# Minibinder variants against a plant methyltransferase dimerisation domain-containing protein

The target is a plant methyltransferase dimerisation domain-containing protein from Pentapetalae, possibly a single domain of it.

Target sequence: MERIELDEARLQGQAEIWRYMFSFADSMALKSAVKLRIADIIYSYGGAATLSQIASCINDGLTSPDITTLARIMRLLVRRKIFTIHHPSDRRDSLYNLTHSSRWLLHDSEQSLAPMVLMENHPWQMAPWHYFSQCVKEGGDAFKKAHGCEIWDLASRNPDFNKLFNDGLACTSKVVTSVILSGYKQGFNSIGSKLTTLICGYVLTIFDLPYVISMAPAYNRVSHISGDMFHAIPNADAIIMKVFA

Starting binder, 92 residues: MSRYVLKSSLGKSSMSDEEAKAFLEAAMAVLKQIKDKEYKKIIAHQILIILFFEQGGKVDFDLDEFIEKSGMTREDADEVLASFEMYASRFR

This is the structural model for those sequences.
Amino acid sequence: MERIELDEARLQGQAEIWRYMFSFADSMALKSAVKLRIADIIYSYGGAATLSQIASCINDGLTSPDITTLARIMRLLVRRKIFTIHHPSDRRDSLYNLTHSSRWLLHDSEQSLAPMVLMENHPWQMAPWHYFSQCVKEGGDAFKKAHGCEIWDLASRNPDFNKLFNDGLACTSKVVTSVILSGYKQGFNSIGSKLTTLICGYVLTIFDLPYVISMAPAYNRVSHISGDMFHAIPNADAIIMKVFA
Amino acid sequence: MSRYVLKSSLGKSSMSDEEAKAFLEAAMAVLKQIKDKEYKKIIAHQILIILFFEQGGKVDFDLDEFIEKSGMTREDADEVLASFEMYASRFR
Repeated sequence: MERIELDEARLQGQAEIWRYMFSFADSMALKSAVKLRIADIIYSYGGAATLSQIASCINDGLTSPDITTLARIMRLLVRRKIFTIHHPSDRRDSLYNLTHSSRWLLHDSEQSLAPMVLMENHPWQMAPWHYFSQCVKEGGDAFKKAHGCEIWDLASRNPDFNKLFNDGLACTSKVVTSVILSGYKQGFNSIGSKLTTLICGYVLTIFDLPYVISMAPAYNRVSHISGDMFHAIPNADAIIMKVFA
Repeated sequence: MSRYVLKSSLGKSSMSDEEAKAFLEAAMAVLKQIKDKEYKKIIAHQILIILFFEQGGKVDFDLDEFIEKSGMTREDADEVLASFEMYASRFR
């Protein structure tokens, strides 16, 4: 009995190491699906599409993509419940479907997580992770060891990196701010006018005005009245009240 | 003194100390309303990432106040901080 429990704990320990060893596979499959715009393609078919339909959209129909590699990526993501699969009894081809999870990967959505997926899993952002053991031995910055400069220097020299990184940071800022706005209606009234002004200003720098107004239906507001409120901007309490009032 | 301080030499700050305080106050109030413990930890982690980059690599707040006002357990807060510090260490 005790020997069996000891062996089980050792094997569970081994399994844990295997799990961490390959944890990158899920994020890489996720990044590939985002780069290929697979969720957007499925959305364009009304939320369900065959593998062949997905493939036909990947290269704008100009070349044939590798169906075997696409199927391999989709199989893993279905096992992870990012997409679901339906096998119609009277159809040849199975249908891949959006879920609540994969809807967050729609590039055109205002609160898309796609920019963050692309940024955090990009080789430029991944490279510093490889230098942590060296940083322990030698000191120094992992990003600087990987790139020869710090992150803002890289952004100034490389427009593609600058766009990638800023789109990703804006993505996470939008998610956090929308959670704040939707879950904290009375907080602006309780934290004073100066703090309310700063939060309202930050929200408007992240979101365009139509999006901010669209989050106000719960406050019984009309867009015409909200539009008029921005012609003569009073203090922040008035700005927030007019947008959500 | 339960102040949490992490400082890195990123060199850019686009959020004033006053704006960061307001953001954190709103963030703590919202975290308290999130009932799912795992989602609360995810959002807390993202809040720290925003502060880190927007304040030029500085994260500075009262940890006991944060735990109290966010409704996080100390264990969950410690887990979030450990994960965030690892994330941030790429840039320090």

The site is mostly helical. Binder helices 1 and 2 cover a largely nonpolar target surface that includes Thr172, Val176, Val179, Ile180 and Ile199. Helix 4 meets an aromatic patch formed by target Trp129, Phe132 and Phe143, bordered by Glu120 and Gln125.

All structures and binding effects described here are computed, and however plausible, none has been measured. Each trial mutates the template, the best binder so far.

## Trial 1: Gln46Leu + Arg92Met

Gln46Leu + Arg92Met is predicted to bind better than the start and becomes the template. On helix 2, Gln46 hydrogen-bonds to target Thr172, whereas Leu46 rests against Thr172, Val175 and Val176. Binder residue 92 only grazes a target loop, before and after. Matching leucine to a nonpolar surface is the likelier explanation, although neither mutation is tested alone.

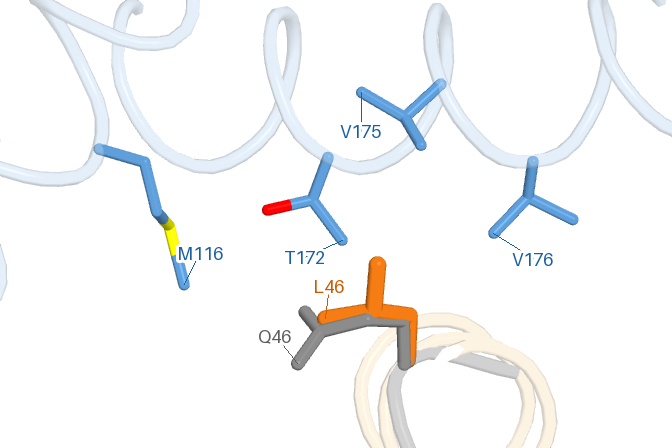
Gln46Leu, with the old side chain gray, the new one orange, and target Met116, Thr172, Val175 and Val176 blue. Throughout, dashed lines are the polar contacts of just the one model drawn; the text follows the consensus of the predictions, so the two can differ.

## Trial 2: Arg90Val + Met92Leu

Arg90Val + Met92Leu underperforms the template in silico. On helix 4, Arg90 forms a salt bridge with target Glu120 and hydrogen-bonds to the Gln125 backbone, while its own backbone bonds to that of target Phe143. Val90 keeps only the packing against target Pro128, Trp129 and Phe132. Binder residue 92 remains peripheral, so the lost polar bonds probably matter most.

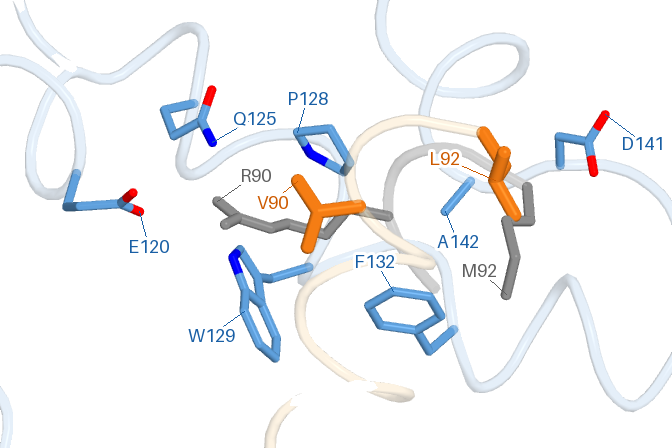
Arg90Val + Met92Leu near target Glu120, Gln125, Trp129, Phe132 and Asp141.

## Trial 3: Val30Leu + Arg90His

The calculation strongly disfavors Val30Leu + Arg90His. His90 still lies against the aromatic patch but makes none of arginine's polar bonds. On helix 1, Leu30 keeps target Ile180 and loses Val179, while binder Phe23 parts from target Val176 and Ile180. The larger leucine may displace helix 1, compounding the loss on helix 4.

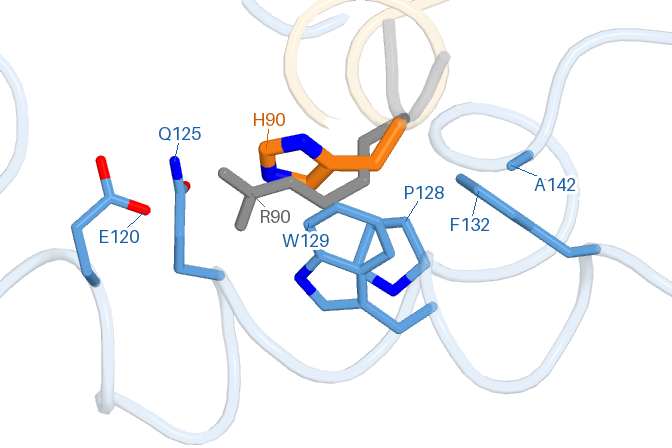
Arg90His beside target Glu120, Gln125, Pro128, Trp129 and Phe132.

## Trial 4: Ala26Ser + Ile50Asn

Ala26Ser + Ile50Asn is predicted to be harmful. Ser26 gives up alanine's contact with target Ile199. On helix 2, Asn50 gains a hydrogen bond to target Ser173 but loses isoleucine's packing against Thr172 and Val176. Polar groups are costly to bury, and the new bond apparently does not compensate.

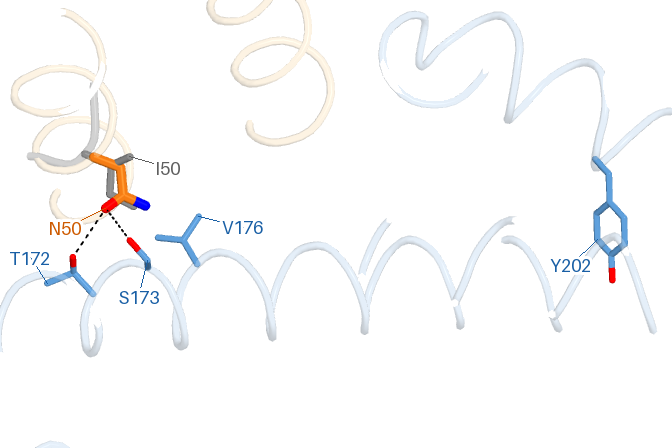
Ile50Asn with target Thr172, Ser173, Val176 and Tyr202.

## Trial 5: Met15Phe + Ala22Val

Met15Phe + Ala22Val performs about like the template in silico and is not carried forward. Val22 meets target Leu195 and Leu198, as alanine does. In a binder loop, Phe15 only brushes target Tyr202, against which methionine packs. Helix 1 gains some contacts and loses others, so the added bulk seems to bring no net benefit.

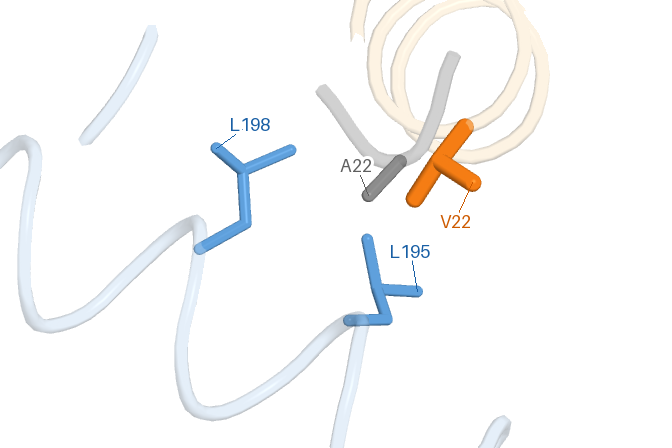
Ala22Val next to target Leu195 and Leu198.

## Trial 6: Phe23Trp + Ala26Leu

Phe23Trp + Ala26Leu is predicted to be harmless but no improvement, so the template stands. Trp23 retains phenylalanine's target partners, Val176, Ile180 and Tyr202. Leu26 keeps target Ile199 and adds Ile180 and Phe188, while binder Met15 loses target Tyr202. This part of helix 1 appears to accept larger nonpolar residues without profiting from them.

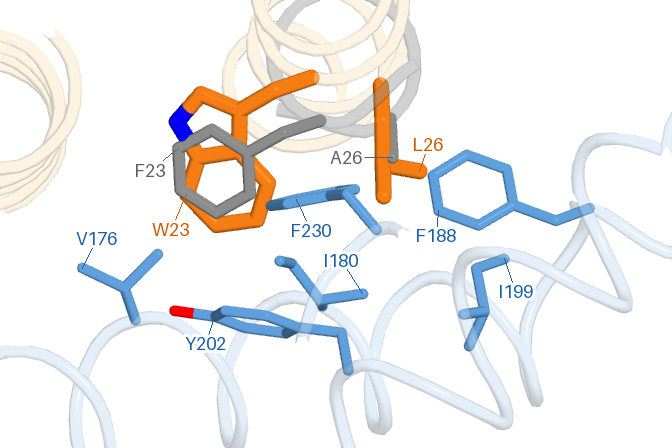
Phe23Trp + Ala26Leu among target Val176, Ile180, Phe188, Ile199 and Tyr202.

## Trial 7: Arg90Pro + Phe91Tyr

With Arg90Pro + Phe91Tyr, the design is predicted to bind worse. Pro90 preserves the backbone bond to target Phe143 but loses the polar links to Glu120 and Gln125, and proline can also distort a helix. Tyr91 adds a hydrogen bond to target Gln125, which seems insufficient to offset the loss of arginine.

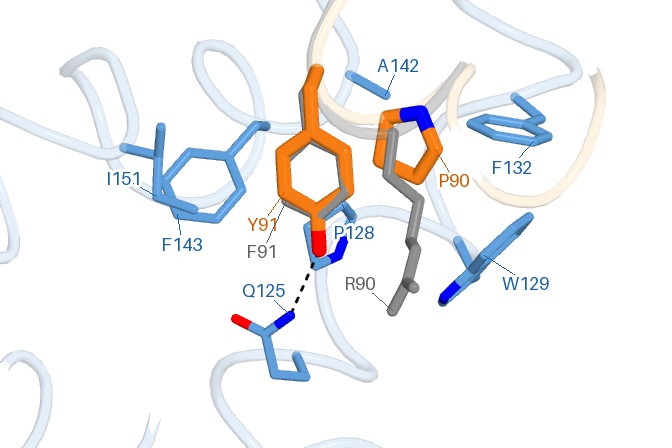
Arg90Pro + Phe91Tyr with target Gln125, Trp129, Phe132, Phe143 and Ile151.

## Trial 8: Lys12His + Tyr39Leu

Lys12His + Tyr39Leu is disfavored by the calculation. In a binder loop, His12 settles against target Trp152, which lysine only skims, but the backbone hydrogen bond from binder Leu10 to that tryptophan disappears. On helix 2, Leu39 loses tyrosine's faint contact with target Val179. A disturbed loop is a possible cause, though the mutations cannot be separated.

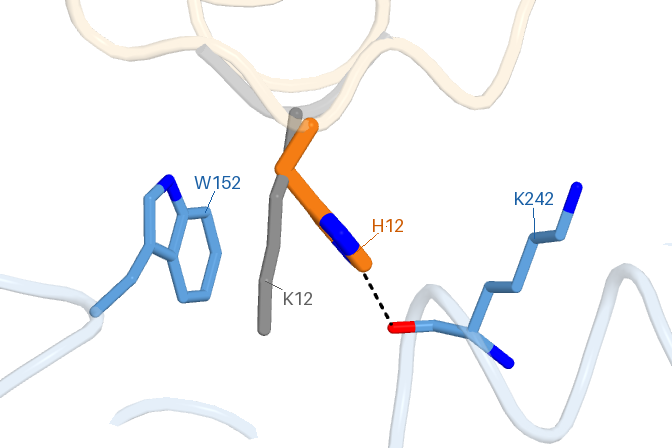
Lys12His near target Trp152 and Lys242.

## Trial 9: Val30Ala + Phe91Tyr

Val30Ala + Phe91Tyr outperforms the template in silico, and both mutations are carried forward. Ala30 still touches target Val179 and Ile180, and binder Ile34 and Ile43 now reach that valine too, perhaps because the smaller side chain allows a closer fit. Tyr91 keeps the ring contacts with target Phe143 and Ile151 and hydrogen-bonds to Gln125. Either mutation, or both, could account for the gain.

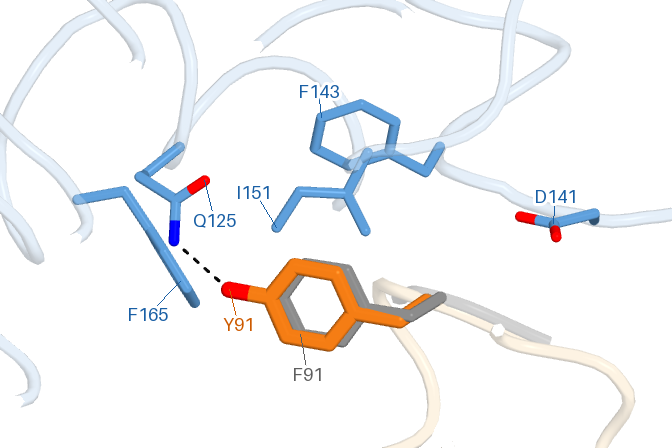
Phe91Tyr beside target Gln125, Phe143, Ile151 and Phe165.

## Trial 10: Tyr87Trp + Tyr91Phe

The calculation rates Tyr87Trp + Tyr91Phe about level with the new template, which is retained. Like tyrosine, Trp87 hydrogen-bonds to target Glu120. Phe91 lacks the bond to target Gln125 but packs against it and Phe165. The hydroxyl of binder Tyr91 thus looks dispensable, at least alongside Trp87.

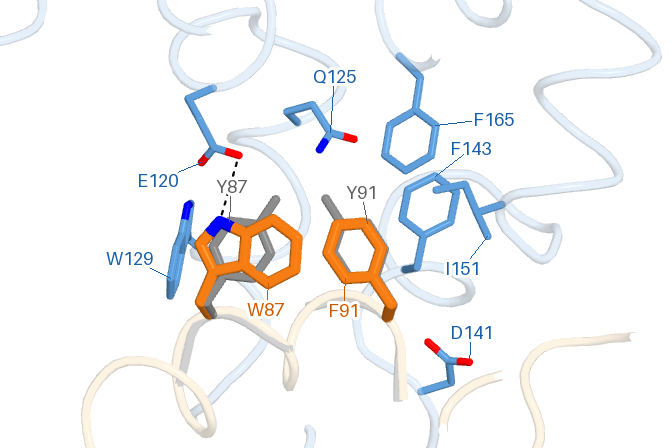
Tyr87Trp + Tyr91Phe with target Glu120, Gln125, Phe143, Ile151 and Phe165.

## Trial 11: Tyr91Val + Met92Asn

Tyr91Val + Met92Asn underperforms in silico. Val91 holds target Ile151 but loses Phe143 and the bond to Gln125, while Asn92 remains as marginal as methionine. Binder Met15 and Ala22 also lose contacts. The short valine probably cannot fill the space that an aromatic ring occupies.

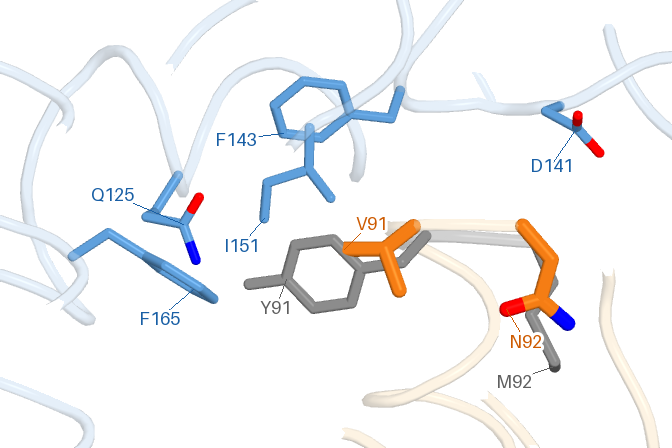
Tyr91Val + Met92Asn near target Gln125, Asp141, Phe143 and Ile151.

## Trial 12: Asp36Asn + Ile47Thr

Asp36Asn + Ile47Thr is predicted to be harmless, and the template is unchanged. Binder loop residue 36 has no lasting contact with the target in either form. On helix 2, Thr47 only just reaches target Val176, where isoleucine packs, suggesting that this contact contributes little.

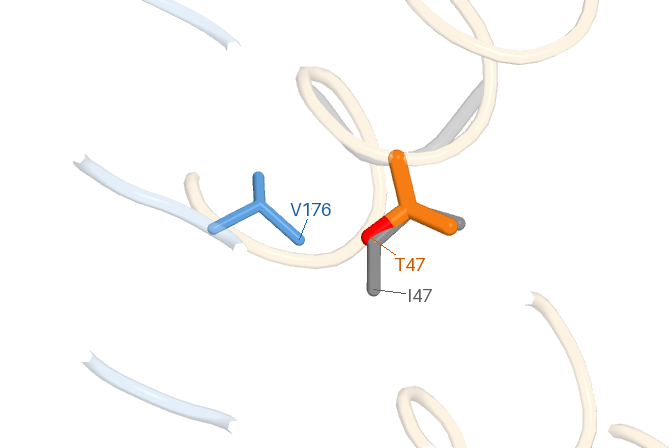
Ile47Thr opposite target Val176.

## Trial 13: Gln33Asn + Ser89Met

Predicted binding hardly changes with Gln33Asn + Ser89Met, and neither mutation is kept. Asn33, like glutamine, sits at the fringe near target Gln186. Met89 lies against target Phe132, as serine does, and its longer side chain finds no new partner.

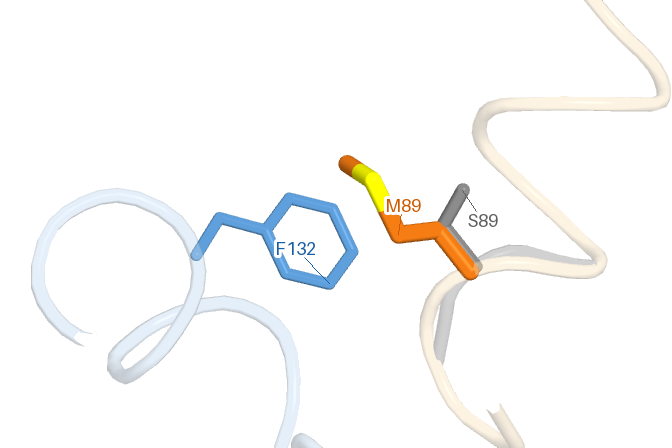
Ser89Met beside target Phe132.

## Trial 14: Gln33Asn + Ile47Val

Gln33Asn + Ile47Val is neither favored nor disfavored by the calculation, leaving the template in place. Val47 maintains the contact with target Val176 despite being smaller, and Asn33 lightly touches target Gly183 and Gln186. Both binder positions again appear tolerant.

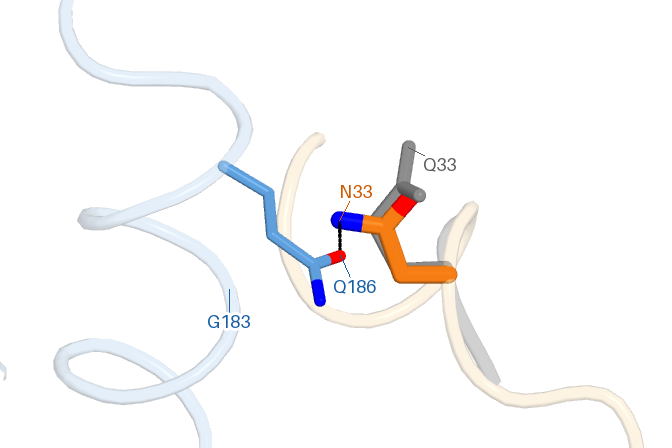
Gln33Asn near target Gly183 and Gln186.

## Trial 15: Ala22Leu + Tyr87Trp

Ala22Leu + Tyr87Trp roughly matches the template in silico and is not adopted. Leu22 keeps target Leu195 and exchanges Leu198 for Lys194, while binder Met15 loses target Tyr202. Trp87 again preserves the hydrogen bond to target Glu120, consistent with its ring NH standing in for tyrosine's hydroxyl.

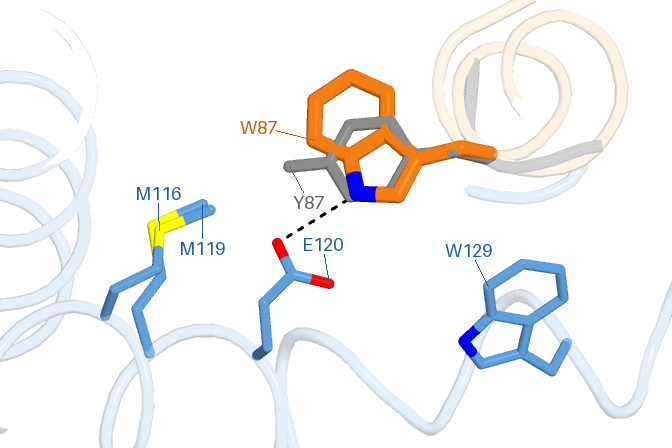
Tyr87Trp with target Met116, Met119, Glu120 and Trp129.

## Trial 16: Ala30Leu + Ile34Phe

Ala30Leu + Ile34Phe is predicted to bind far worse. Leu30 still meets target Val179 and Ile180, and binder Phe34 keeps its contact with that valine. Binder Ala22 loses target Leu198, but the contacts do not explain so large a drop. Crowding is plausible, since both severe declines involve binder Leu30, though it is never tested alone.

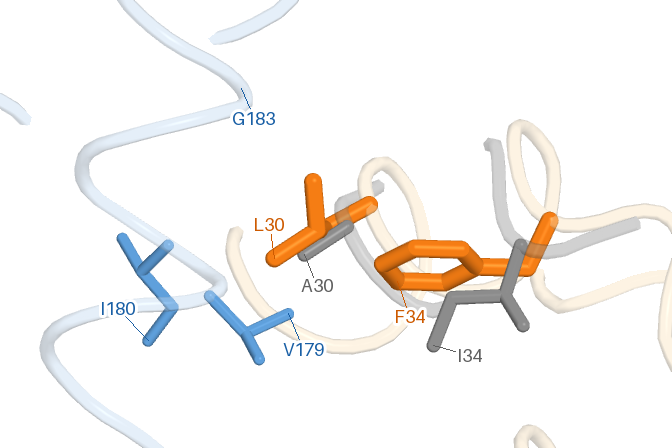
Ala30Leu + Ile34Phe beside target Val179, Ile180 and Gly183.

## Gln46Leu + Arg92Met + Val30Ala + Phe91Tyr

The best design is the template from trial 9, which carries these four mutations. It far outperforms the start in silico, and its interface is predicted with confidence.

Final sequence: MSRYVLKSSLGKSSMSDEEAKAFLEAAMAALKQIKDKEYKKIIAHLILIILFFEQGGKVDFDLDEFIEKSGMTREDADEVLASFEMYASRYM

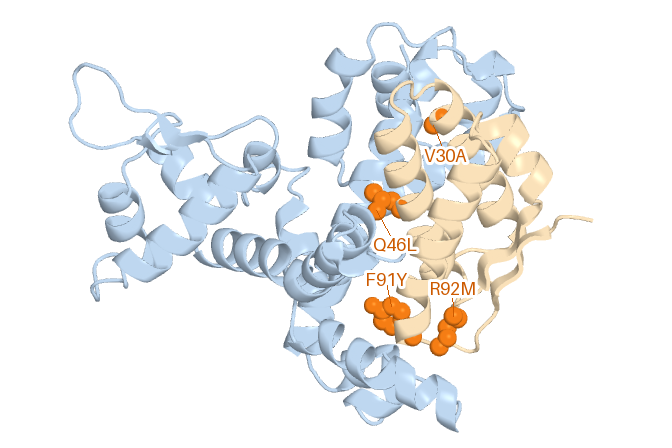
The final complex, with the target pale blue, the binder pale orange, and side chains that differ from the start as orange spheres.

## What the predictions favor

On helix 4, the predictions favor binder Arg90, which combines packing on the aromatic patch with polar bonds to target Glu120 and Gln125. They also favor an aromatic ring at binder position 91, against target Phe143 and Ile151. At binder position 87, either tyrosine or tryptophan can donate the hydrogen bond to target Glu120.

On helices 1 and 2, the favored surface is nonpolar. Binder Leu46 and Ile50 cover target Thr172 and Val176, with an aromatic residue at binder position 23 and alanine or leucine at 26. A small residue at binder position 30 appears to suit target Val179 and Ile180. Binder Phe53 and Met86 also line the interface but are not varied, while positions 22, 33, 36, 47 and 89 tolerate the mutations tried.

Because mutations come in pairs, advice on single positions is inferred. The predictions argue against replacing binder Arg90, removing the ring at 91, making 26 and 50 polar, disturbing the loop around Leu10 and, especially, adding bulk around position 30.